A methionine on one helix of the transcriptional repressor smtB homolog from Eubacteriales, with two lysines close by, marks the site addressed here. The binder is a nanobody, numbered sequentially along its chain. All structures and changes in binding described here are predictions, and none has been measured.

Target sequence: MAVSKSEKSENISAKDENEFCNCNVIHEDVVNYVRERMLEQMQFEKLSMFFKAISDETRIKILYSLSRSKMCVCDLAALLGMTASAISHQLRVLRQAELVRSEKQGKVVYYMLSDNHVNTVFSNALEHIME

Starting nanobody: QVQLVESGGGLVQAGGSLRLSCAASGSDVTILAMGWYRQAPGKQRDFLAVISFFGGTDYADSVKGRFTISRDNAKNTAYLQMNSLKVEDTAVYYCAAQDLDDDDVDYWGQGTQVTVSS

Modelled complex:
């Protein structure tokens, strides 16, 4: 529907067209289609937390490293030029975010990605920025 | 800043149960995990249980099977159900919360006393 402003009833409509958008042009069929497919609120919150946990540069480096091979804390520290204490702290965050898991083999604790979906998200994002 | 307020402590006889609550209030902090620790007089503070925003849990061996941690993310509240209490469970119980964005800072409550009498 065309832009139709009531010159009298809209005190602020004349000055910020982008903020108000011509609301008499709402595509209800599209809106309802999407509404029927909305996630539950808790799912949006979990997805937000998932991306927040990934979005740190140091955590990205650790996740990428673990996408290539399982690694212990000392090897990650050597690879990334960080202290073992700093690496251990980041791994605690990643484990609590359920992005990594660990496995003890003898006296060594190895870390790895929790499953393949983290790797897939990372690979797609990397492909996008490399184009 | 996050404030953690524990409640539910008290006096209980051995074999009894208590449920502790920890309500987190405050601004802009993304709470990744909440947990419980305890400290008996003259002892170090001991880890008991932790629960993540995603529902994953971990427990100290000393309380597995007797204690259950749970969390209501909508209320930013963690709970510790303590069953089959023993005299050695007597301690001050502390709630802790881990901030996602400032991972060097754990927030701590002021503690609640649990006393188990024989």
């Amino acid at each position: 529907m065309a832009v139709s402003k009531s010159e009298k009833s809209e005190n602020i409509s004349a000055k910020d067209e982008n903020e108000f958008c011509n609301c008499n042009v709402i595509h209800e069929d599209v809106v309802n289609y999407v509404r029927e497919r909305m996630l539950e609120q808790m799912q949006f919150e979990k997805l937000s937390m998932f991306f927040k946990a990934i979005s740190d540069e140091t955590r990205i480096k650790i996740l990428y490293s673990l996408s290539r091979s399982k690694m212990c804390v000392c090897d990650l520290a050597a690879l990334l030029g960080m202290t073992a204490s700093a690496i251990s702290h980041q791994l605690r965050v990643l484990r609590q975010a359920e992005l990594v898991r660990s496995e003890k083999q003898g006296k060594v604790v190895y870390y790895m990605l929790s499953d393949n979906h983290v790797n897939t998200v990372f690979s797609n994002a990397l492909e996008h920025i490399m184009e | 800043q996050v404030q953690l307020v524990e409640s539910g402590g008290g006096l209980v006889q051995a074999g009894g149960s208590l449920r502790l609550s920890c309500a987190a209030s405050g601004s802009d902090v993304t709470i990744l995990a909440m947990g419980w620790y305890r400290q008996a007089p003259g002892k170090q503070r001991d880890f008991l249980a932790v629960i993540s925003f995603f529902g994953g849990t971990d427990y100290a061996d000393s309380v597995k099977g007797r204690f259950t941690i749970s969390r209501d993310n909508a209320k930013n509240t963690a709970y510790l159900q303590m069953n089959s209490l023993k005299v050695e469970d007597t301690a001050v119980y502390y709630c802790a919360a881990q901030d996602l964005d400032d991972d060097d800072v754990d927030y701590w409550g002021q503690g609640t006393q649990v006393t188990v009498s024989s």

That methionine is the target's Met49. The nanobody's CDR1 and CDR2 loops gather around it and the nearby Gln96, Ala97 and Glu98, while CDR3 reaches toward the target's Arg59, His89 and Arg92. Every mutation is in the nanobody, and each candidate is compared with the working design, the best so far.

What happens with S52K and F54Y together in CDR2? The modelled interface deteriorates sharply. The nanobody's Ser52 had hydrogen-bonded to the target's Glu98, and its Phe54 had nestled among Lys46, Met49, Phe50, Ala97 and Glu98. Lysine might seem a natural partner for glutamate, but the candidate has no reliable pose, and neither mutation can be singled out.

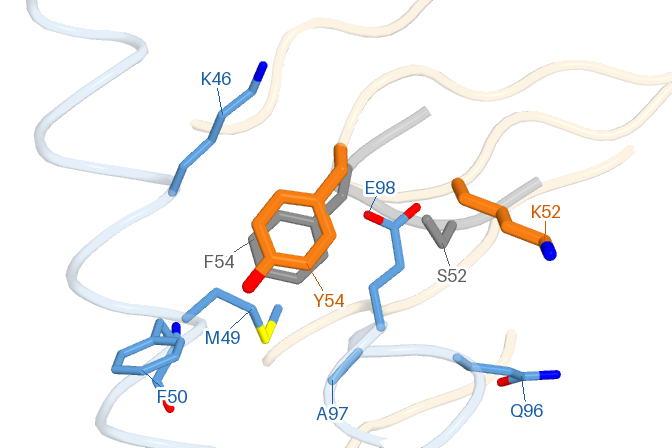
S52K and F54Y, with old side chains in gray, new ones in orange, and target residues including Met49, Phe50 and Glu98 in blue. Throughout, dashed lines are the polar contacts of just the one model drawn; a bond that most other predictions lack is treated as absent in the text.

How does D104N in CDR3 fare? The modelled interface is essentially unchanged, so the starting design stays. Like the aspartate, asparagine hydrogen-bonds to the target's His89, although backbone hydrogen bonds from this position and the neighbouring Asp103 disappear. The negative charge here seems dispensable.

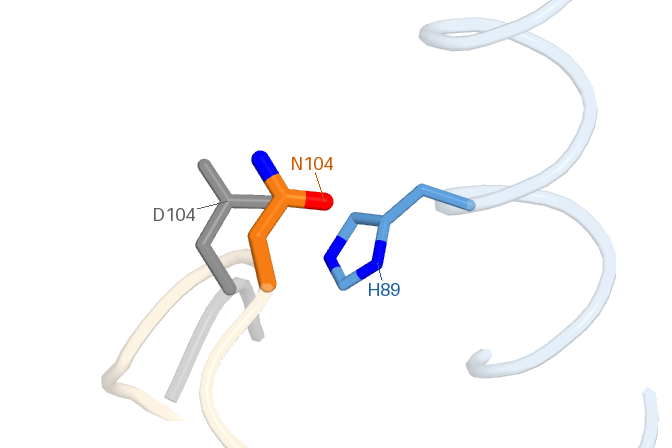
D104N beside the target's His89.

What about S52H with G56Y, both in CDR2? The modelled interface deteriorates severely. The serine side chain and the glycine backbone had both hydrogen-bonded to the target's Glu98. Two rings may crowd that close approach, but with no dependable pose this remains a guess.

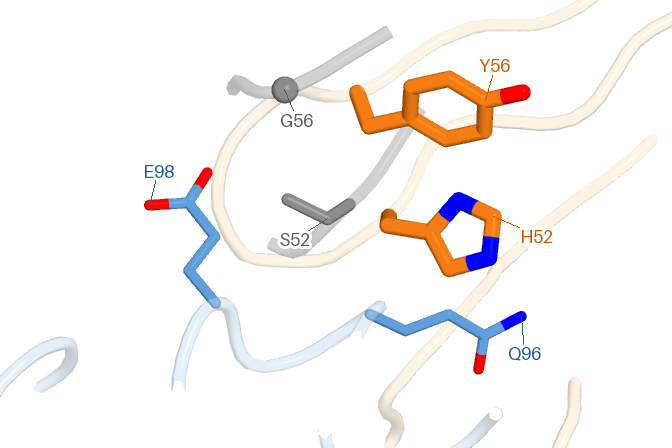
S52H and G56Y near the target's Gln96 and Glu98.

Does lengthening a CDR3 acid through D106E matter? The modelled interface holds about level, and the mutation is not kept. Aspartate formed a salt bridge with the target's Arg92, whereas glutamate finds no lasting partner. That particular bridge appears not to be essential, at least while the residue stays acidic.

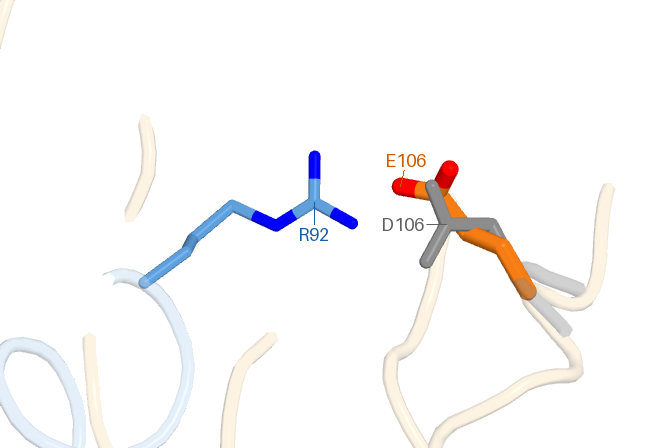
D106E with the target's Arg92.

What comes of Q98Y and D104T in CDR3? There is a large deterioration in the modelled interface. The nanobody's Gln98 had only brushed the target's Arg92, Val93 and Gln96, while Asp104 bonded to His89. Tyrosine could be too bulky, or threonine could disturb the loop; the pose is too uncertain to tell.

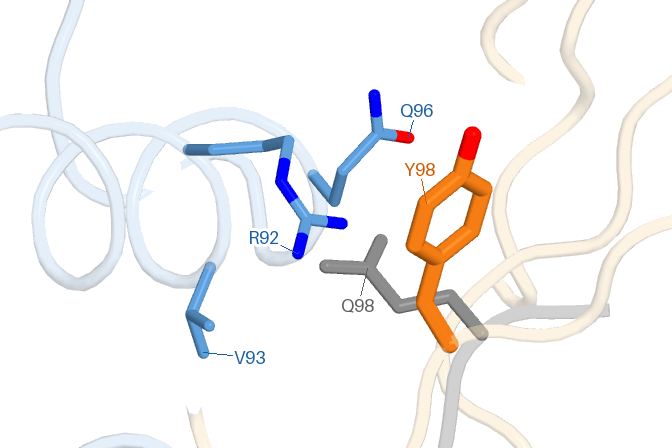
Q98Y facing the target's Arg92, Val93 and Gln96.

And L32V in CDR1 with F54Y? The modelled interface deteriorates. The shorter valine keeps leucine's contacts with the target's Met49, Gln96 and Ala97 but misses Val93. Tyrosine hydrogen-bonds to the backbone of the target's Lys46 and Phe50, yet no longer packs against Phe50. Elsewhere, CDR3 gains some contacts and the nanobody's Gly56 loses its bond to Glu98. New hydrogen bonds do not guarantee a net gain.

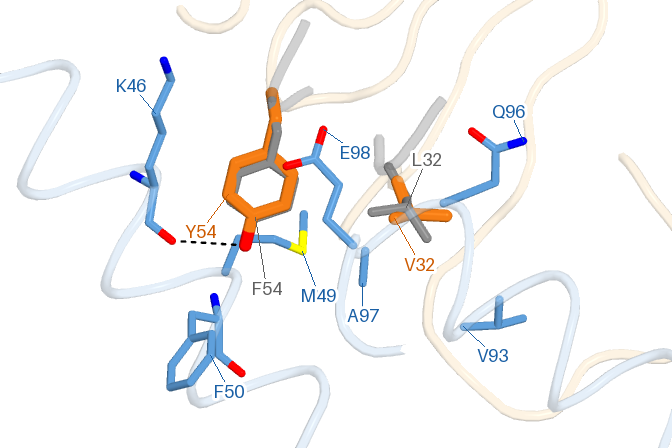
L32V and F54Y among the target's Lys46, Met49, Phe50, Val93 and Ala97.

What follows from F53S in CDR2 and L100S in CDR3? The modelled interface deteriorates greatly, and no convincing pose emerges. The phenylalanine had lain against the target's Glu45, Lys46 and Met49, and the leucine against its Lys52 and Ala53. Small, polar serines probably cannot replace so much hydrophobic surface.

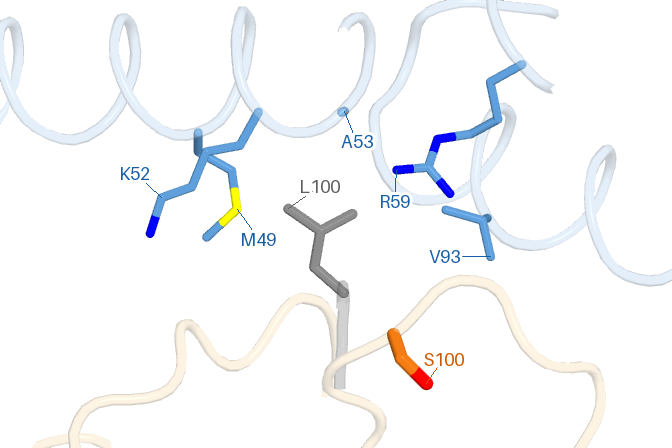
L100S, laid onto the earlier design's pose, near the target's Met49, Lys52 and Ala53.

How do T30D and L32I in CDR1 perform? The modelled interface improves, and this becomes the working design. Threonine's hydrogen bond to the target's Lys52 gives way to a salt bridge and packing from aspartate, which still touches Met49. Isoleucine retains Met49, Gln96 and Ala97 but not Val93, while the nanobody's Asp103 loses contacts with His89 and Gln90. Charge pairing is a plausible source of the gain, though the mutations are not tested separately.

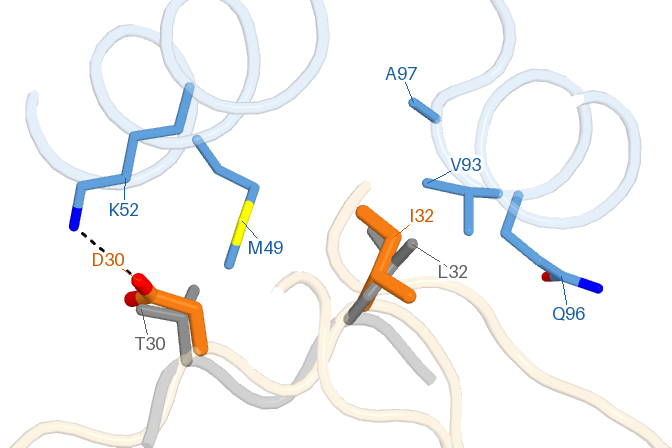
T30D and L32I with the target's Met49, Lys52, Gln96 and Ala97.

What does F53I do alone? It makes the modelled interface deteriorate. Phenylalanine spanned the target's Glu45, Lys46 and Met49, but isoleucine reaches only Met49. Being hydrophobic is apparently not enough: a broad ring seems better able to cover the carbon-rich stems of those charged side chains.

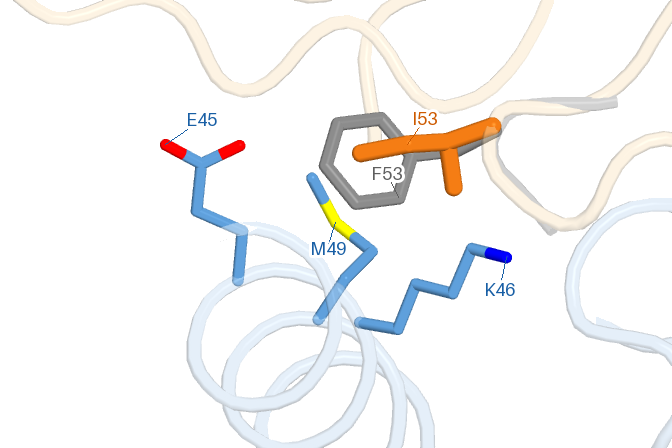
F53I against the target's Glu45, Lys46 and Met49.

Where do I32H and F54Y lead? The modelled interface deteriorates drastically, leaving no trustworthy pose. Both original side chains had packed against the target's Met49 and Ala97, and both replacements bring polar groups to that patch. Tyrosine at position 54 has now featured repeatedly in poorer candidates, though always with another mutation.

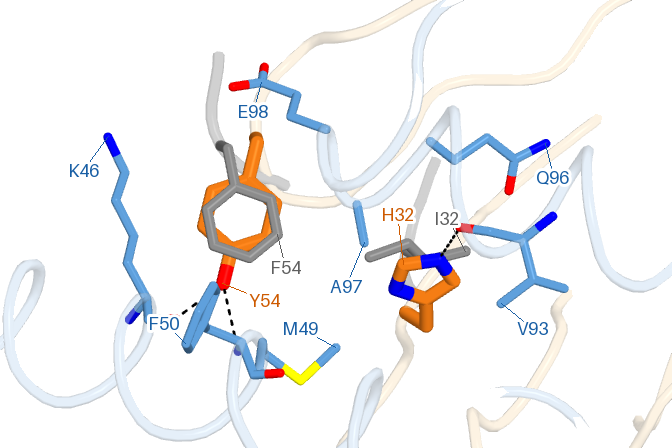
I32H and F54Y around the target's Met49, Phe50 and Ala97.

What is the effect of D106L? The modelled interface deteriorates steeply, and the nanobody cannot be placed with confidence. Leucine cannot form aspartate's salt bridge with the target's Arg92. Since glutamate lost that bridge harmlessly in the starting design, the trouble may instead be the missing negative charge or an exposed hydrophobic group.

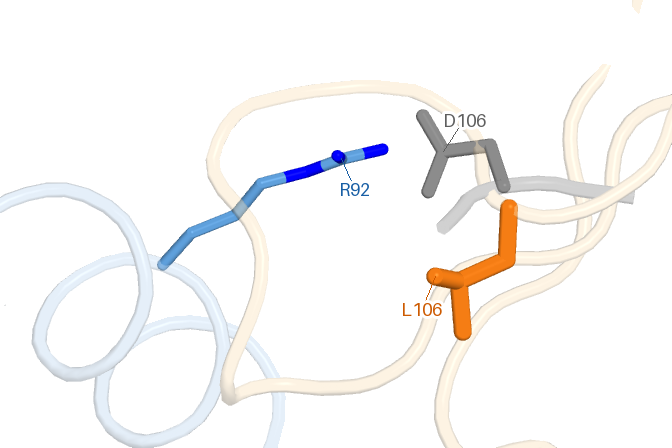
D106L, laid onto the earlier design's pose, beside the target's Arg92.

What about pairing Q98L with L100Y in CDR3? The modelled interface deteriorates. Leucine at 98 packs on the target's Arg92 and Val93, which glutamine had merely grazed. Tyrosine at 100 keeps Lys52, gives up Ala53, and adds Met49, Val93 and a backbone hydrogen bond to Arg59. The nanobody's Asp104 loses its bond to His89. With so much contact gained, these changes do not readily explain the result.

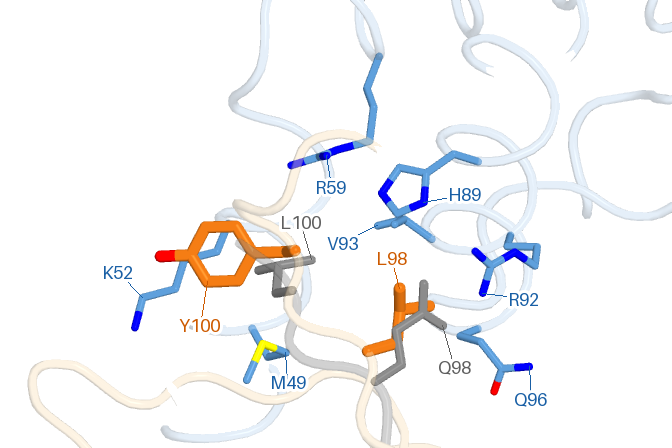
Q98L and L100Y with the target's Met49, Lys52, Arg59, Arg92 and Val93.

How does the nanobody respond to I32L with F53I? Its modelled interface deteriorates heavily, with no credible pose. The original residues both lay on the target's Met49. Leucine at 32 was workable in the starting design, and F53I was harmful alone, so the lost ring probably contributes, though it may not account for the whole drop.

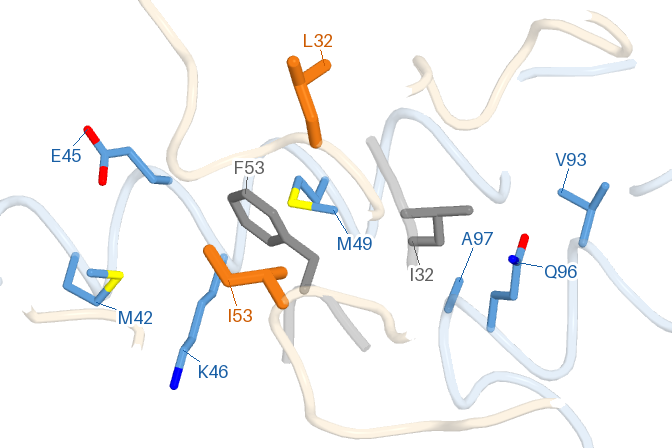
I32L and F53I near the target's Glu45, Lys46, Met49 and Ala97.

What does S52N bring to CDR2? The modelled interface improves, and the mutation joins the working design. Serine had touched the target's Gln96 and hydrogen-bonded to its Glu98. Asparagine keeps both contacts, packs against Glu98 and adds a hydrogen bond to the Gln96 backbone. Its compact amide seems just long enough to link the two.

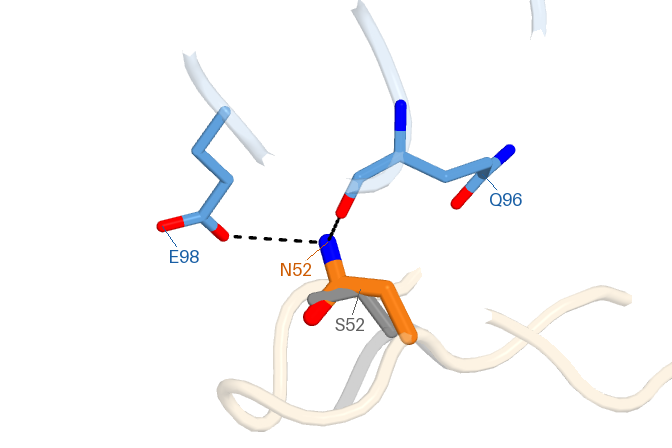
S52N with the target's Gln96 and Glu98.

What happens when Q98L comes with D104G? The modelled interface improves, and both are carried forward. The nanobody's Gln98 by now rests on the target's Arg92 and Val93, and leucine extends that packing to Gln96. Position 104 hardly meets His89 before or after, and the nanobody's Asn52 stops packing on Glu98. Leucine may suit the nonpolar surface around Val93, or glycine may relax the loop. Since Q98L did poorly alongside L100Y, its context appears to matter.

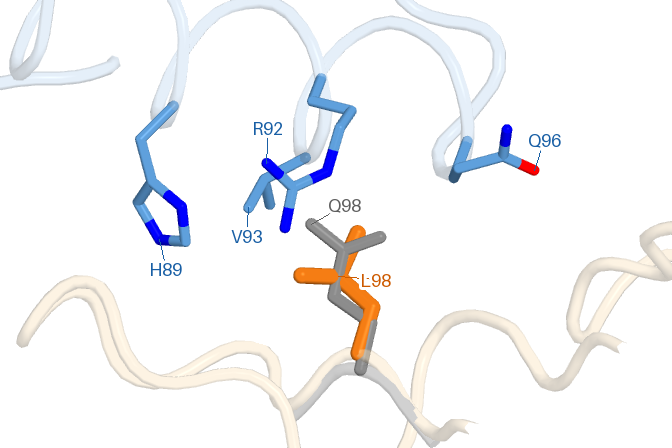
Q98L against the target's Arg92, Val93 and Gln96.

And L98Q combined with L100D? The modelled interface undergoes a large deterioration. Glutamine at 98 trades leucine's packing for a hydrogen bond to the target's Arg92. Aspartate at 100 keeps only Met49, losing Lys52, Ala53 and the backbone bond to Arg59 that leucine makes in the working design. The nanobody's Asp30 also stops packing on Lys52. Despite its positive charges, this surface seems to favor nonpolar cover here.

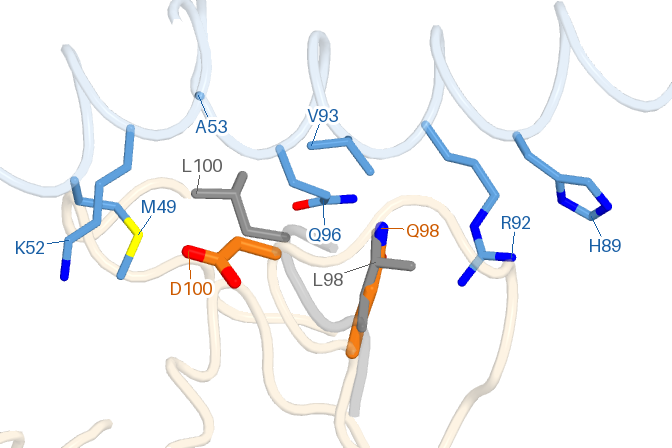
L98Q and L100D near the target's Met49, Lys52, Ala53, Arg92 and Val93.

What results from F54L and G56F in CDR2? The modelled interface deteriorates. Leucine at 54 retains the target's Lys46 and Glu98 but loses Met49, Phe50 and Ala97, while the new ring at 56 leans on Glu98, which glycine scarcely reached. The nanobody's Phe53 picks up Phe50 and Ala97 but leaves Glu45, and its Ile32 loses Met49. The rearrangement suggests an imperfect attempt by neighbouring side chains to fill the vacated space.

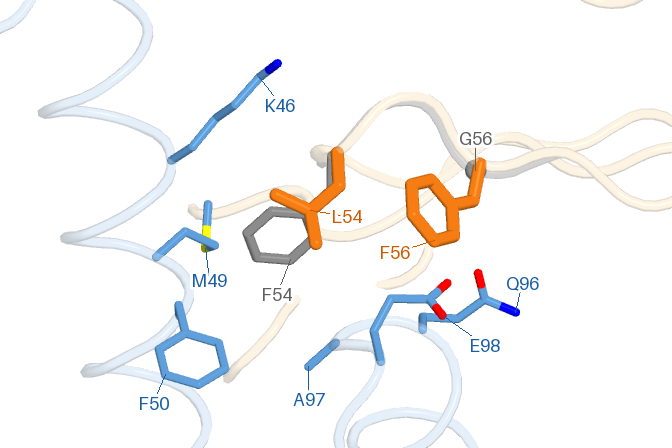
F54L and G56F with the target's Lys46, Met49, Phe50, Ala97 and Glu98.

The best design overall carries T30D, L32I, S52N, Q98L and D104G. Its modelled interface is confidently placed and greatly improved over the start.

Final nanobody: QVQLVESGGGLVQAGGSLRLSCAASGSDVDIIAMGWYRQAPGKQRDFLAVINFFGGTDYADSVKGRFTISRDNAKNTAYLQMNSLKVEDTAVYYCAALDLDDDGVDYWGQGTQVTVSS

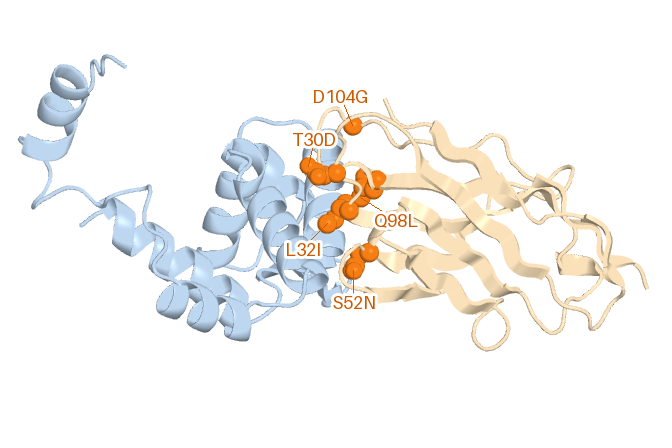
The final complex, with the target in pale blue, the nanobody in pale orange and side chains that differ from the start as orange spheres.

The predictions favor a binder that surrounds the target's Met49 with nonpolar side chains. That means phenylalanines at nanobody positions 53 and 54, an aliphatic residue such as isoleucine at 32, and leucine at 100, with another leucine at 98 covering the target's Val93.

Around this core they favor compact polar partners: aspartate at nanobody position 30 for the target's Lys52, asparagine at 52 for its Gln96 and Glu98, and an acid at 106 near its Arg92. Position 104 needs no charge. The nanobody's Asp102 hydrogen-bonds to the target's Gln90 but sits near the like-charged Asp56, an arrangement no candidate tests.

The clearest things to avoid are replacing the ring at 53 with isoleucine and putting leucine at 106. On the weaker evidence of paired mutations, the predictions also disfavor bulky residues at 52 and 56, tyrosine or leucine at 54, and polar replacements at 32 or 100.